Interviewer: The target is the flagellar protein FlgN from Oscillospiraceae, possibly just one domain of it: MDIRILEELLLKERLLYVKLSEFEDLTRQLGEALDRRDEISVQMLLNMRGEPANQLQEADGQLRRRLLELPEEDAIRARELLEGGEQQGPEEAALCAQVKQNQRLLRRCREMDKHISVRMGGNKSFYKKYR

The starting binder is a nanobody, numbered sequentially along its chain: DVQLVESGGGLVQAGGSLRLSCAASGFTLSNARGYWGRQAPGKGREWVSDINADGGQIYYASSVKGRFTISRDNAKNTLYLQMNNLKPEDTALYYCVKADGWLGSLEIVWGQGTQVTVSS

Predicted complex (target, then binder):
């Protein structure tokens, strides 16, 4: 795969990391507000999650659209890496590390959001919408 | 097994219309984001449009926005692309793509494509 394609994918995964981190931070604060029964903060934080959630969706969409434009061989390898596959050389190392970091962060976000959604009556989950 | 079969291509004059169909088999399209792409002669693949599973999020490339309409019929397991006001630069092999799964999980299946030729 062309090194320029690997660099492009890395930039997109770093954007995903930024948006996941923003969403995770707000989700954590929401859980804390629920723990202290601060209903004003709960409502505010639910509203504040909307913009990072939309940006996260858009970043994921841009990544997928880019994959469609790659030559078939490159698209197959890119998918393997983006799904958490192991590097096959040093040029893939940064992308592999960022992907695994994003997967861990997403897993934490999903668990927190699911737990919060249940506490709030089950209809607030960001992730149900994108199945 | 998993197949995507495009149809509805053909030769049309500039300003004309065509409706492409993509029949899916071997999987349930209603759980997947559907995509249309195209490849003009001697050029790379180009994303055209995509639609999410329930039809609530629809996106277009700037070159086709306002002229093309993507839709889905989940009961028929079929994806559509209505192409209006066609231009010669729309000449390409059009293919549908299934990419389902979650953020960070990708299954990519390509159709064989249907040729669209727009004459002046």
């Amino acid at each position: 795969m062309d090194i320029r394609i690997l660099e492009e994918l890395l930039l997109k995964e770093r954007l995903l990391y930024v948006k996941l981190s923003e969403f995770e931070d707000l989700t954590r604060q929401l859980g804390e507000a629920l723990d202290r029964r601060d209903e004003i903060s709960v409502q505010m934080l639910l509203n504040m999650r909307g913009e990072p959630a939309n940006q996260l969706q858009e970043a994921d969409g841009q990544l997928r659209r880019r994959l469609l434009e790659l030559p078939e061989e490159d698209a197959i390898r890119a998918r393997e890496l983006l799904e958490g596959g192991e590097q096959q050389g040093p040029e893939e190392a940064a992308l592999c590390a960022q992907v695994k970091q994003n997967q861990r962060l997403l897993r934490r976000c999903r668990e927190m959001d699911k737990h919060i959604s249940v506490r709030m009556g089950g209809n607030k989950s960001f992730y149900k919408k994108y199945r | 097994d998993v197949q995507l079969v495009e149809s509805g291509g053909g030769l049309v004059q500039a300003g004309g219309s065509l409706r492409l169909s993509c029949a899916a088999s071997g999987f349930t399209l209603s759980n997947a984001r559907g995509y249309w792409g195209r490849q003009a002669p001697g050029k790379g693949r180009e994303w055209v449009s995509d639609i999410n599973a329930d039809g609530g999020q629809i996106y277009y490339a700037s070159s086709v926005k306002g002229r093309f309409t993507i839709s889905r019929d989940n009961a028929k397991n079929t994806l559509y692309l209505q192409m209006n006001n066609l231009k010669p630069e729309d000449t390409a092999l059009y293919y549908c793509v299934k990419a389902d799964g979650w953020l960070g999980s990708l299954e990519i299946v390509w159709g064989q494509g249907t040729q669209v030729t727009v004459s002046s």

How does it sit?

Designer: Every structure and outcome here is computed, not measured. The nanobody lies against FlgN's helices. Its CDR3 loop covers target R64 and the surrounding surface, CDR2 meets target R65 and Q57, and framework residues rest on target L68 and E69. This design is our reference, and each step is built on the reference and compared with it.

Interviewer: True or false: D50->S with Y59->D makes the nanobody a weaker binder.

Designer: True, it is predicted to be far weaker. In CDR2, D50 forms a salt bridge with target R65, and Y59 lies against the same arginine. The variant has no reliable placement. Losing both partners of R65 may be costly, but their effects cannot be separated.

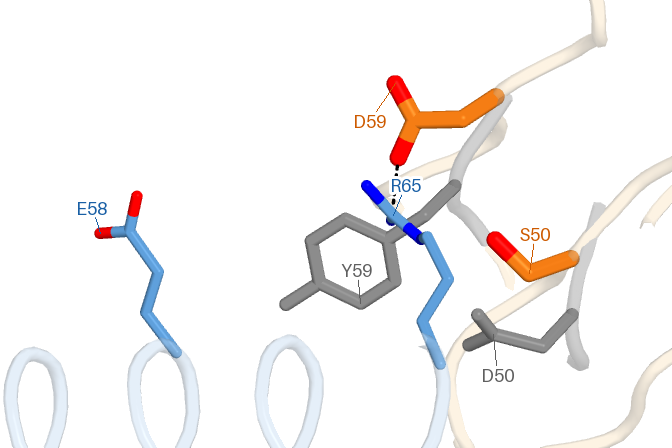
Binder D50->S and Y59->D near target E58 and R65, with old side chains gray, new ones orange and target residues blue. Here and below, any dashes link polar atoms that lie close in one sampled model; the description keeps to bonds found in a majority of the models.

Interviewer: Should D50->L with W102->M be considered a gain-of-binding variant?

Designer: No, it loses much of its predicted binding. Leucine cannot keep the salt bridge to target R65, and methionine lacks the broad ring that CDR3's W102 sets against target Y127. The new contacts are uncertain, and either replacement could be responsible.

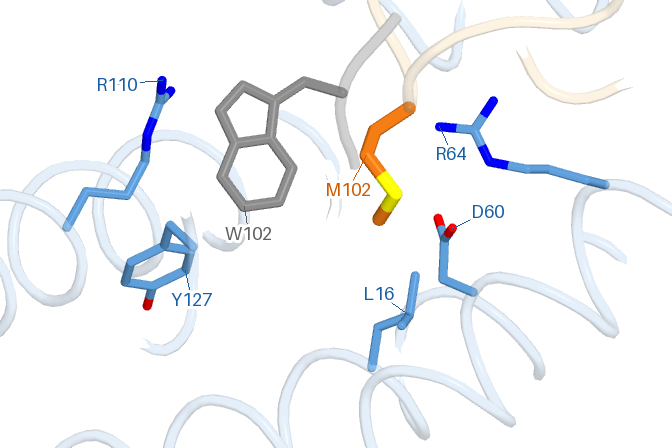
Binder W102->M, overlaid on the reference pose, with target R64, R110 and Y127.

Interviewer: I'm curious whether A99->P leaves the target bound more firmly than the reference does.

Designer: No, far less firmly in the prediction. A99 in CDR3 only grazes target R64, so contacts don't explain this. The variant's position is unresolved, though proline might restrict the backbone and distort the loop.

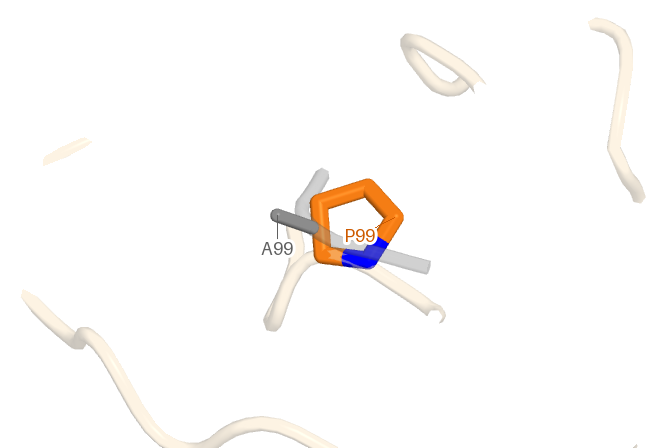
Binder A99->P, overlaid on the reference pose, with no target residue close enough to draw.

Interviewer: True or false: binder L106->M weakens binding.

Designer: True, computed binding falls sharply. This CDR3 leucine nestles against target R64, R79 and L82, with a backbone hydrogen bond to E83. Methionine's contacts are unclear. It is also hydrophobic, but its more flexible chain may fill the site less securely.

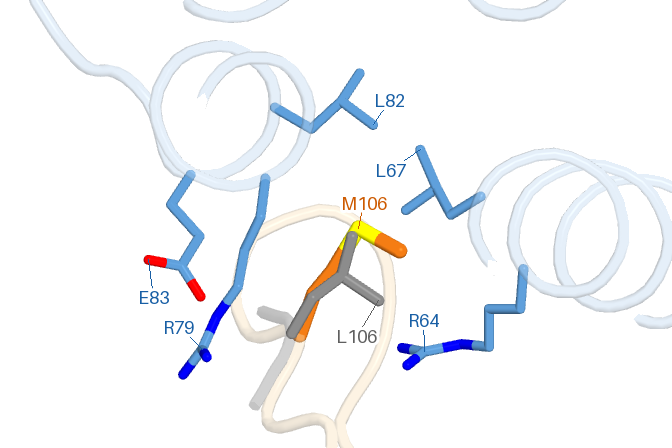
Binder L106->M with target R64, L67, R79, L82 and E83.

Interviewer: Does A53->M with L103->Y count as a gain?

Designer: No, as a large predicted loss. A53 in CDR2 just brushes target R131, whereas L103 in CDR3 fits against target L16, D60 and L106. Both replacements add bulk, but without a dependable structure, this step alone cannot assign blame.

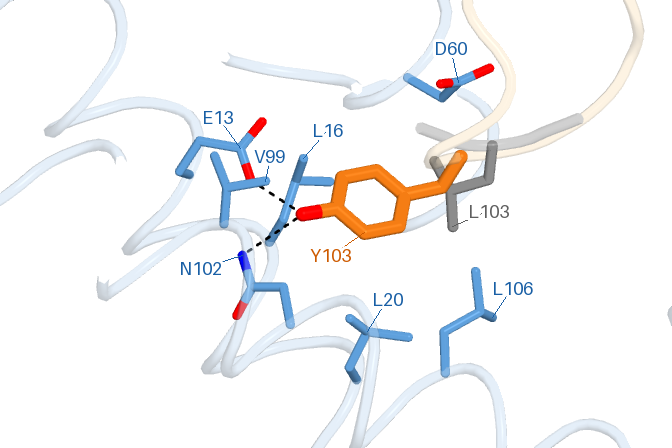
Binder L103->Y with target L16, L20, D60 and L106.

Interviewer: Would D100->Y hold the target more firmly?

Designer: No, the modelled hold is much looser. D100 in CDR3 hardly reaches target R64, and the tyrosine cannot be placed with confidence, so contacts offer little explanation. The aspartate's negative charge might help near that arginine.

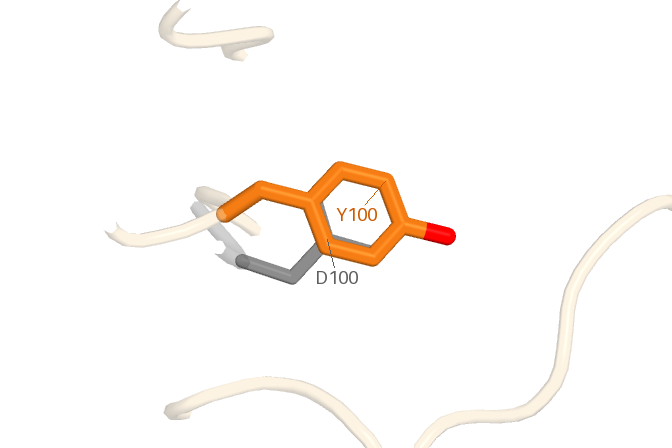
Binder D100->Y, superimposed on the reference pose, with no target residue near enough to show.

Interviewer: True or false: W102->M with G104->Y gives a weaker binder.

Designer: True, far weaker by prediction, with no clear binding arrangement. The pair removes the ring against target Y127 and puts a large side chain where a CDR3 glycine skims target R64. Lost packing, crowding or both could contribute.

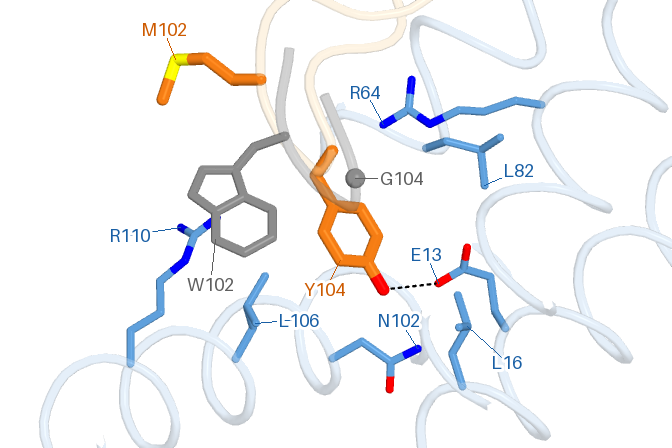
Binder W102->M and G104->Y with target R64, L82, L106 and R110.

Interviewer: Is G104->T alone a gain-of-binding replacement?

Designer: No, it loses predicted binding, though less drastically. Glycine's marginal contact with target R64 doesn't account for that, and threonine's contacts are uncertain. The loop may need glycine's small size or backbone freedom.

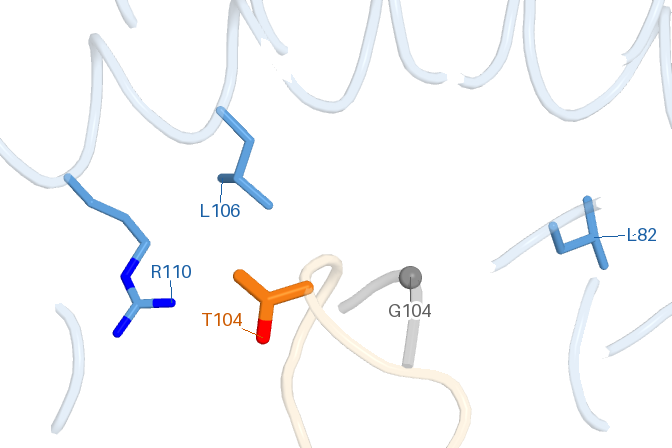
Binder G104->T with target L82, L106 and R110.

Interviewer: I wonder whether S105->R tightens the grip.

Designer: No, the expected grip is far weaker. S105 in CDR3 makes a backbone hydrogen bond with target R64. Arginine could keep that in principle, but the variant has no trustworthy pose. A long, positive side chain may sit poorly among the target's arginines.

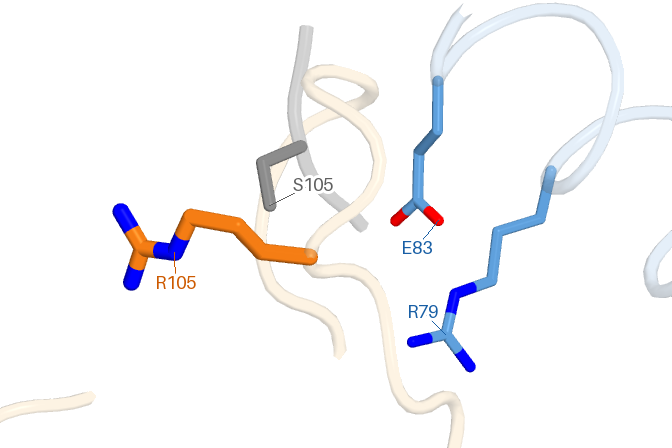
Binder S105->R, overlaid on the reference pose, with target R79 and E83.

Interviewer: True or false: Y59->R with E107->A weakens the binder.

Designer: True, predicted binding drops steeply. Binder Y59 rests on target R65, and CDR3's E107 on target R79. The new geometry is uncertain, but adding positive charge beside one arginine and removing negative charge beside another could both hurt.

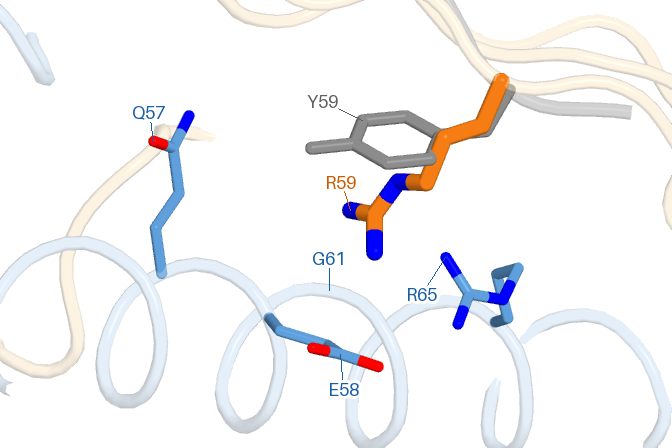
Binder Y59->R with target Q57, E58, G61 and R65.

Interviewer: Does pairing S105->R with E107->A gain binding?

Designer: No, the computed loss is large. The original residues meet target R64 and R79, while their replacements cannot be reliably located. Since S105->R is already very damaging alone, this step says little about E107->A.

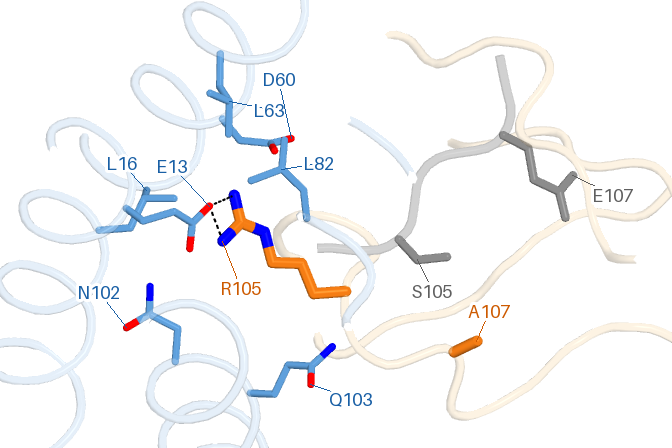
Binder S105->R and E107->A with target E13, L16, D60, L63 and L82.

Interviewer: Is the target bound more firmly with W102->D?

Designer: No, much less firmly, as modelled. This step isolates the tryptophan that leans on target Y127. Aspartate's contacts are unresolved, but negative charge apparently cannot substitute for the broad aromatic surface, even with target arginines nearby.

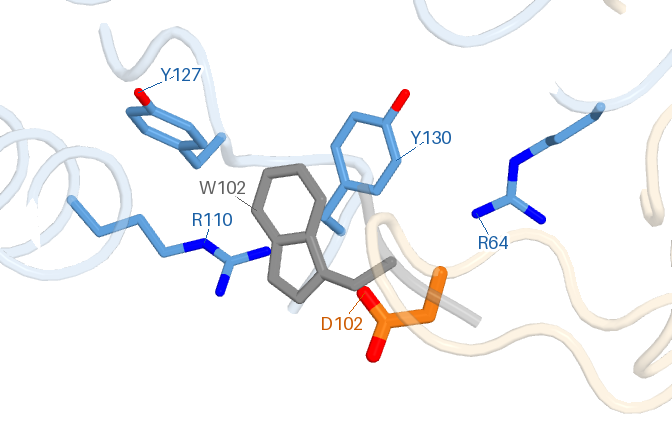
Binder W102->D with target R64, R110, Y127 and Y130.

Interviewer: True or false: W102->R with L106->G makes the binder weaker.

Designer: True, much weaker in the prediction, and without a settled pose. One replacement removes the ring beside target Y127, the other the side chain against target R64, R79 and L82. Either loss of packing might suffice.

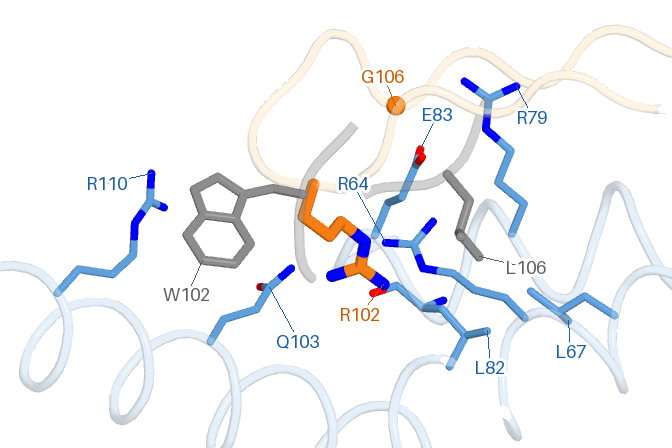
Binder W102->R and L106->G, superimposed on the reference pose, with target R64, R79, L82 and R110.

Interviewer: Should L103->Y by itself be considered a gain?

Designer: No, it loses heavily in predicted binding, even without A53->M. Leucine fits among target L16, D60 and L106, whereas tyrosine has no dependable placement. That space may be too tight for a ring with a polar tip. The reference is still the starting design.

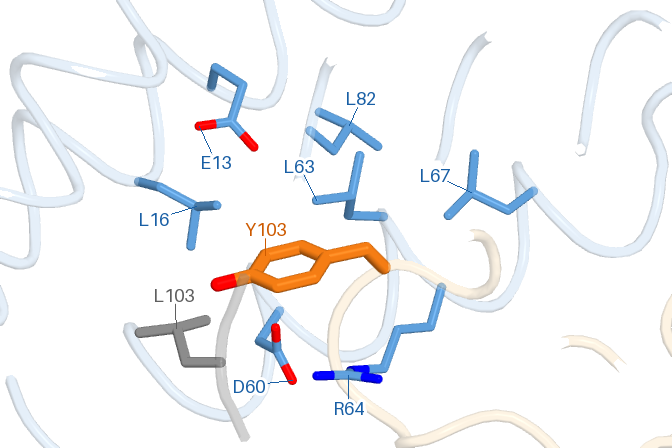
Binder L103->Y, overlaid on the reference pose, with target E13, L16, D60 and L63.

Interviewer: I'm curious whether binder L106->Y holds the target more firmly.

Designer: Yes, more firmly, the prediction says. Tyrosine keeps leucine's contacts with target R64 and L82 and the backbone hydrogen bond to E83. It gives up R79 but reaches target L63 and L67, and binder I108 now also meets L67. A rigid ring may cover this leucine-rich patch better than leucine or flexible methionine. This variant becomes the reference.

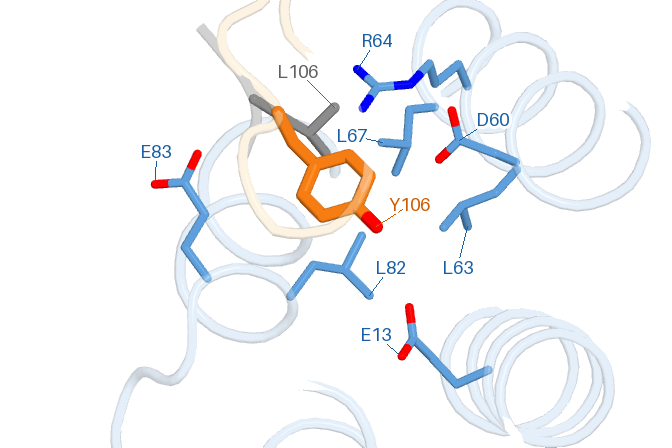
Binder L106->Y with target L63, R64, L67, L82 and E83.

Interviewer: True or false: adding L103->I and I108->F weakens that reference.

Designer: False, it becomes a stronger predicted binder, and both replacements are kept. I103 still touches target D60 and L106, trades L16 for L56, and lacks the backbone hydrogen bond to target R110 that L103 has in the reference. In CDR3, F108 extends isoleucine's contact with target L67 to R64 and L68.

Elsewhere, binder R45 gains a hydrogen bond to the backbone of target L70, and binder E107 a salt bridge with target R79. Binder W102 gains a backbone hydrogen bond to target R64 but loses contact with target F126. Broader packing may help, though neither replacement can be credited alone.

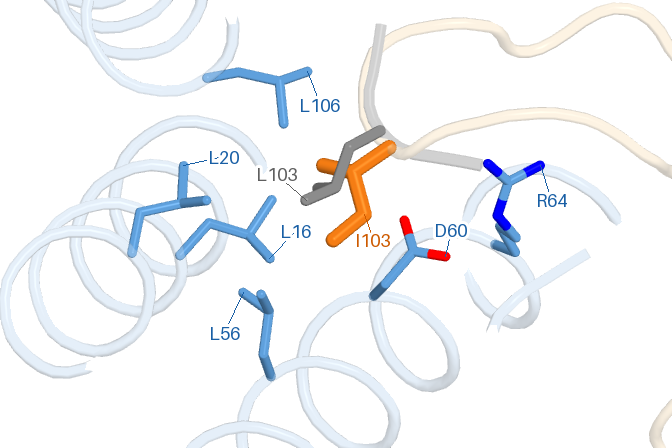
Binder L103->I with target L16, L56, D60 and L106.

Interviewer: Which design comes out best overall?

Designer: The one carrying L103->I, L106->Y and I108->F: DVQLVESGGGLVQAGGSLRLSCAASGFTLSNARGYWGRQAPGKGREWVSDINADGGQIYYASSVKGRFTISRDNAKNTLYLQMNNLKPEDTALYYCVKADGWIGSYEFVWGQGTQVTVSS

Its predicted binding is far better than the starting design's, with moderate confidence in the modelled interface.

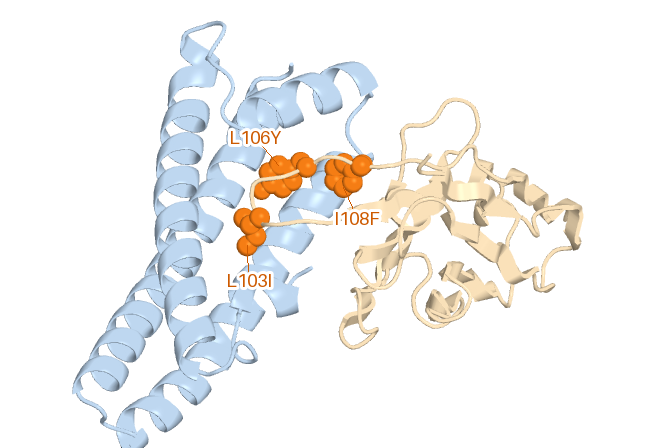
The whole final complex, with the target pale blue, the binder pale orange and side chains that differ from the start as orange spheres.

Interviewer: What does this target want from a binder?

Designer: The predictions favor a CDR3 that packs broadly around target R64 and the nearby leucines. That means tyrosine at binder position 106, tryptophan at 102 against target R110 and Y127, and, supported only as a pair, branched aliphatic I103 with aromatic F108. Binder Y35, V97 and W110 cover target L68, and binder W47 meets target R65 and E69, although no step tests these positions.

The favored design also pairs acids with arginines: binder D50 with target R65, flanked by binder Y59, and binder E107 with target R79. Those positions change only in pairs, so their individual worth is uncertain. Binder R33 remains close to target R65, a possible repulsion.

In the binder, the predictions favor keeping A99, D100, G104 and S105, even though the first three scarcely touch the target at the start. They argue against removing the ring at 102, putting tyrosine at 103, or using methionine at 106. Shape appears to matter site by site: the same leucine-to-tyrosine replacement lowers predicted binding at 103 and raises it at 106.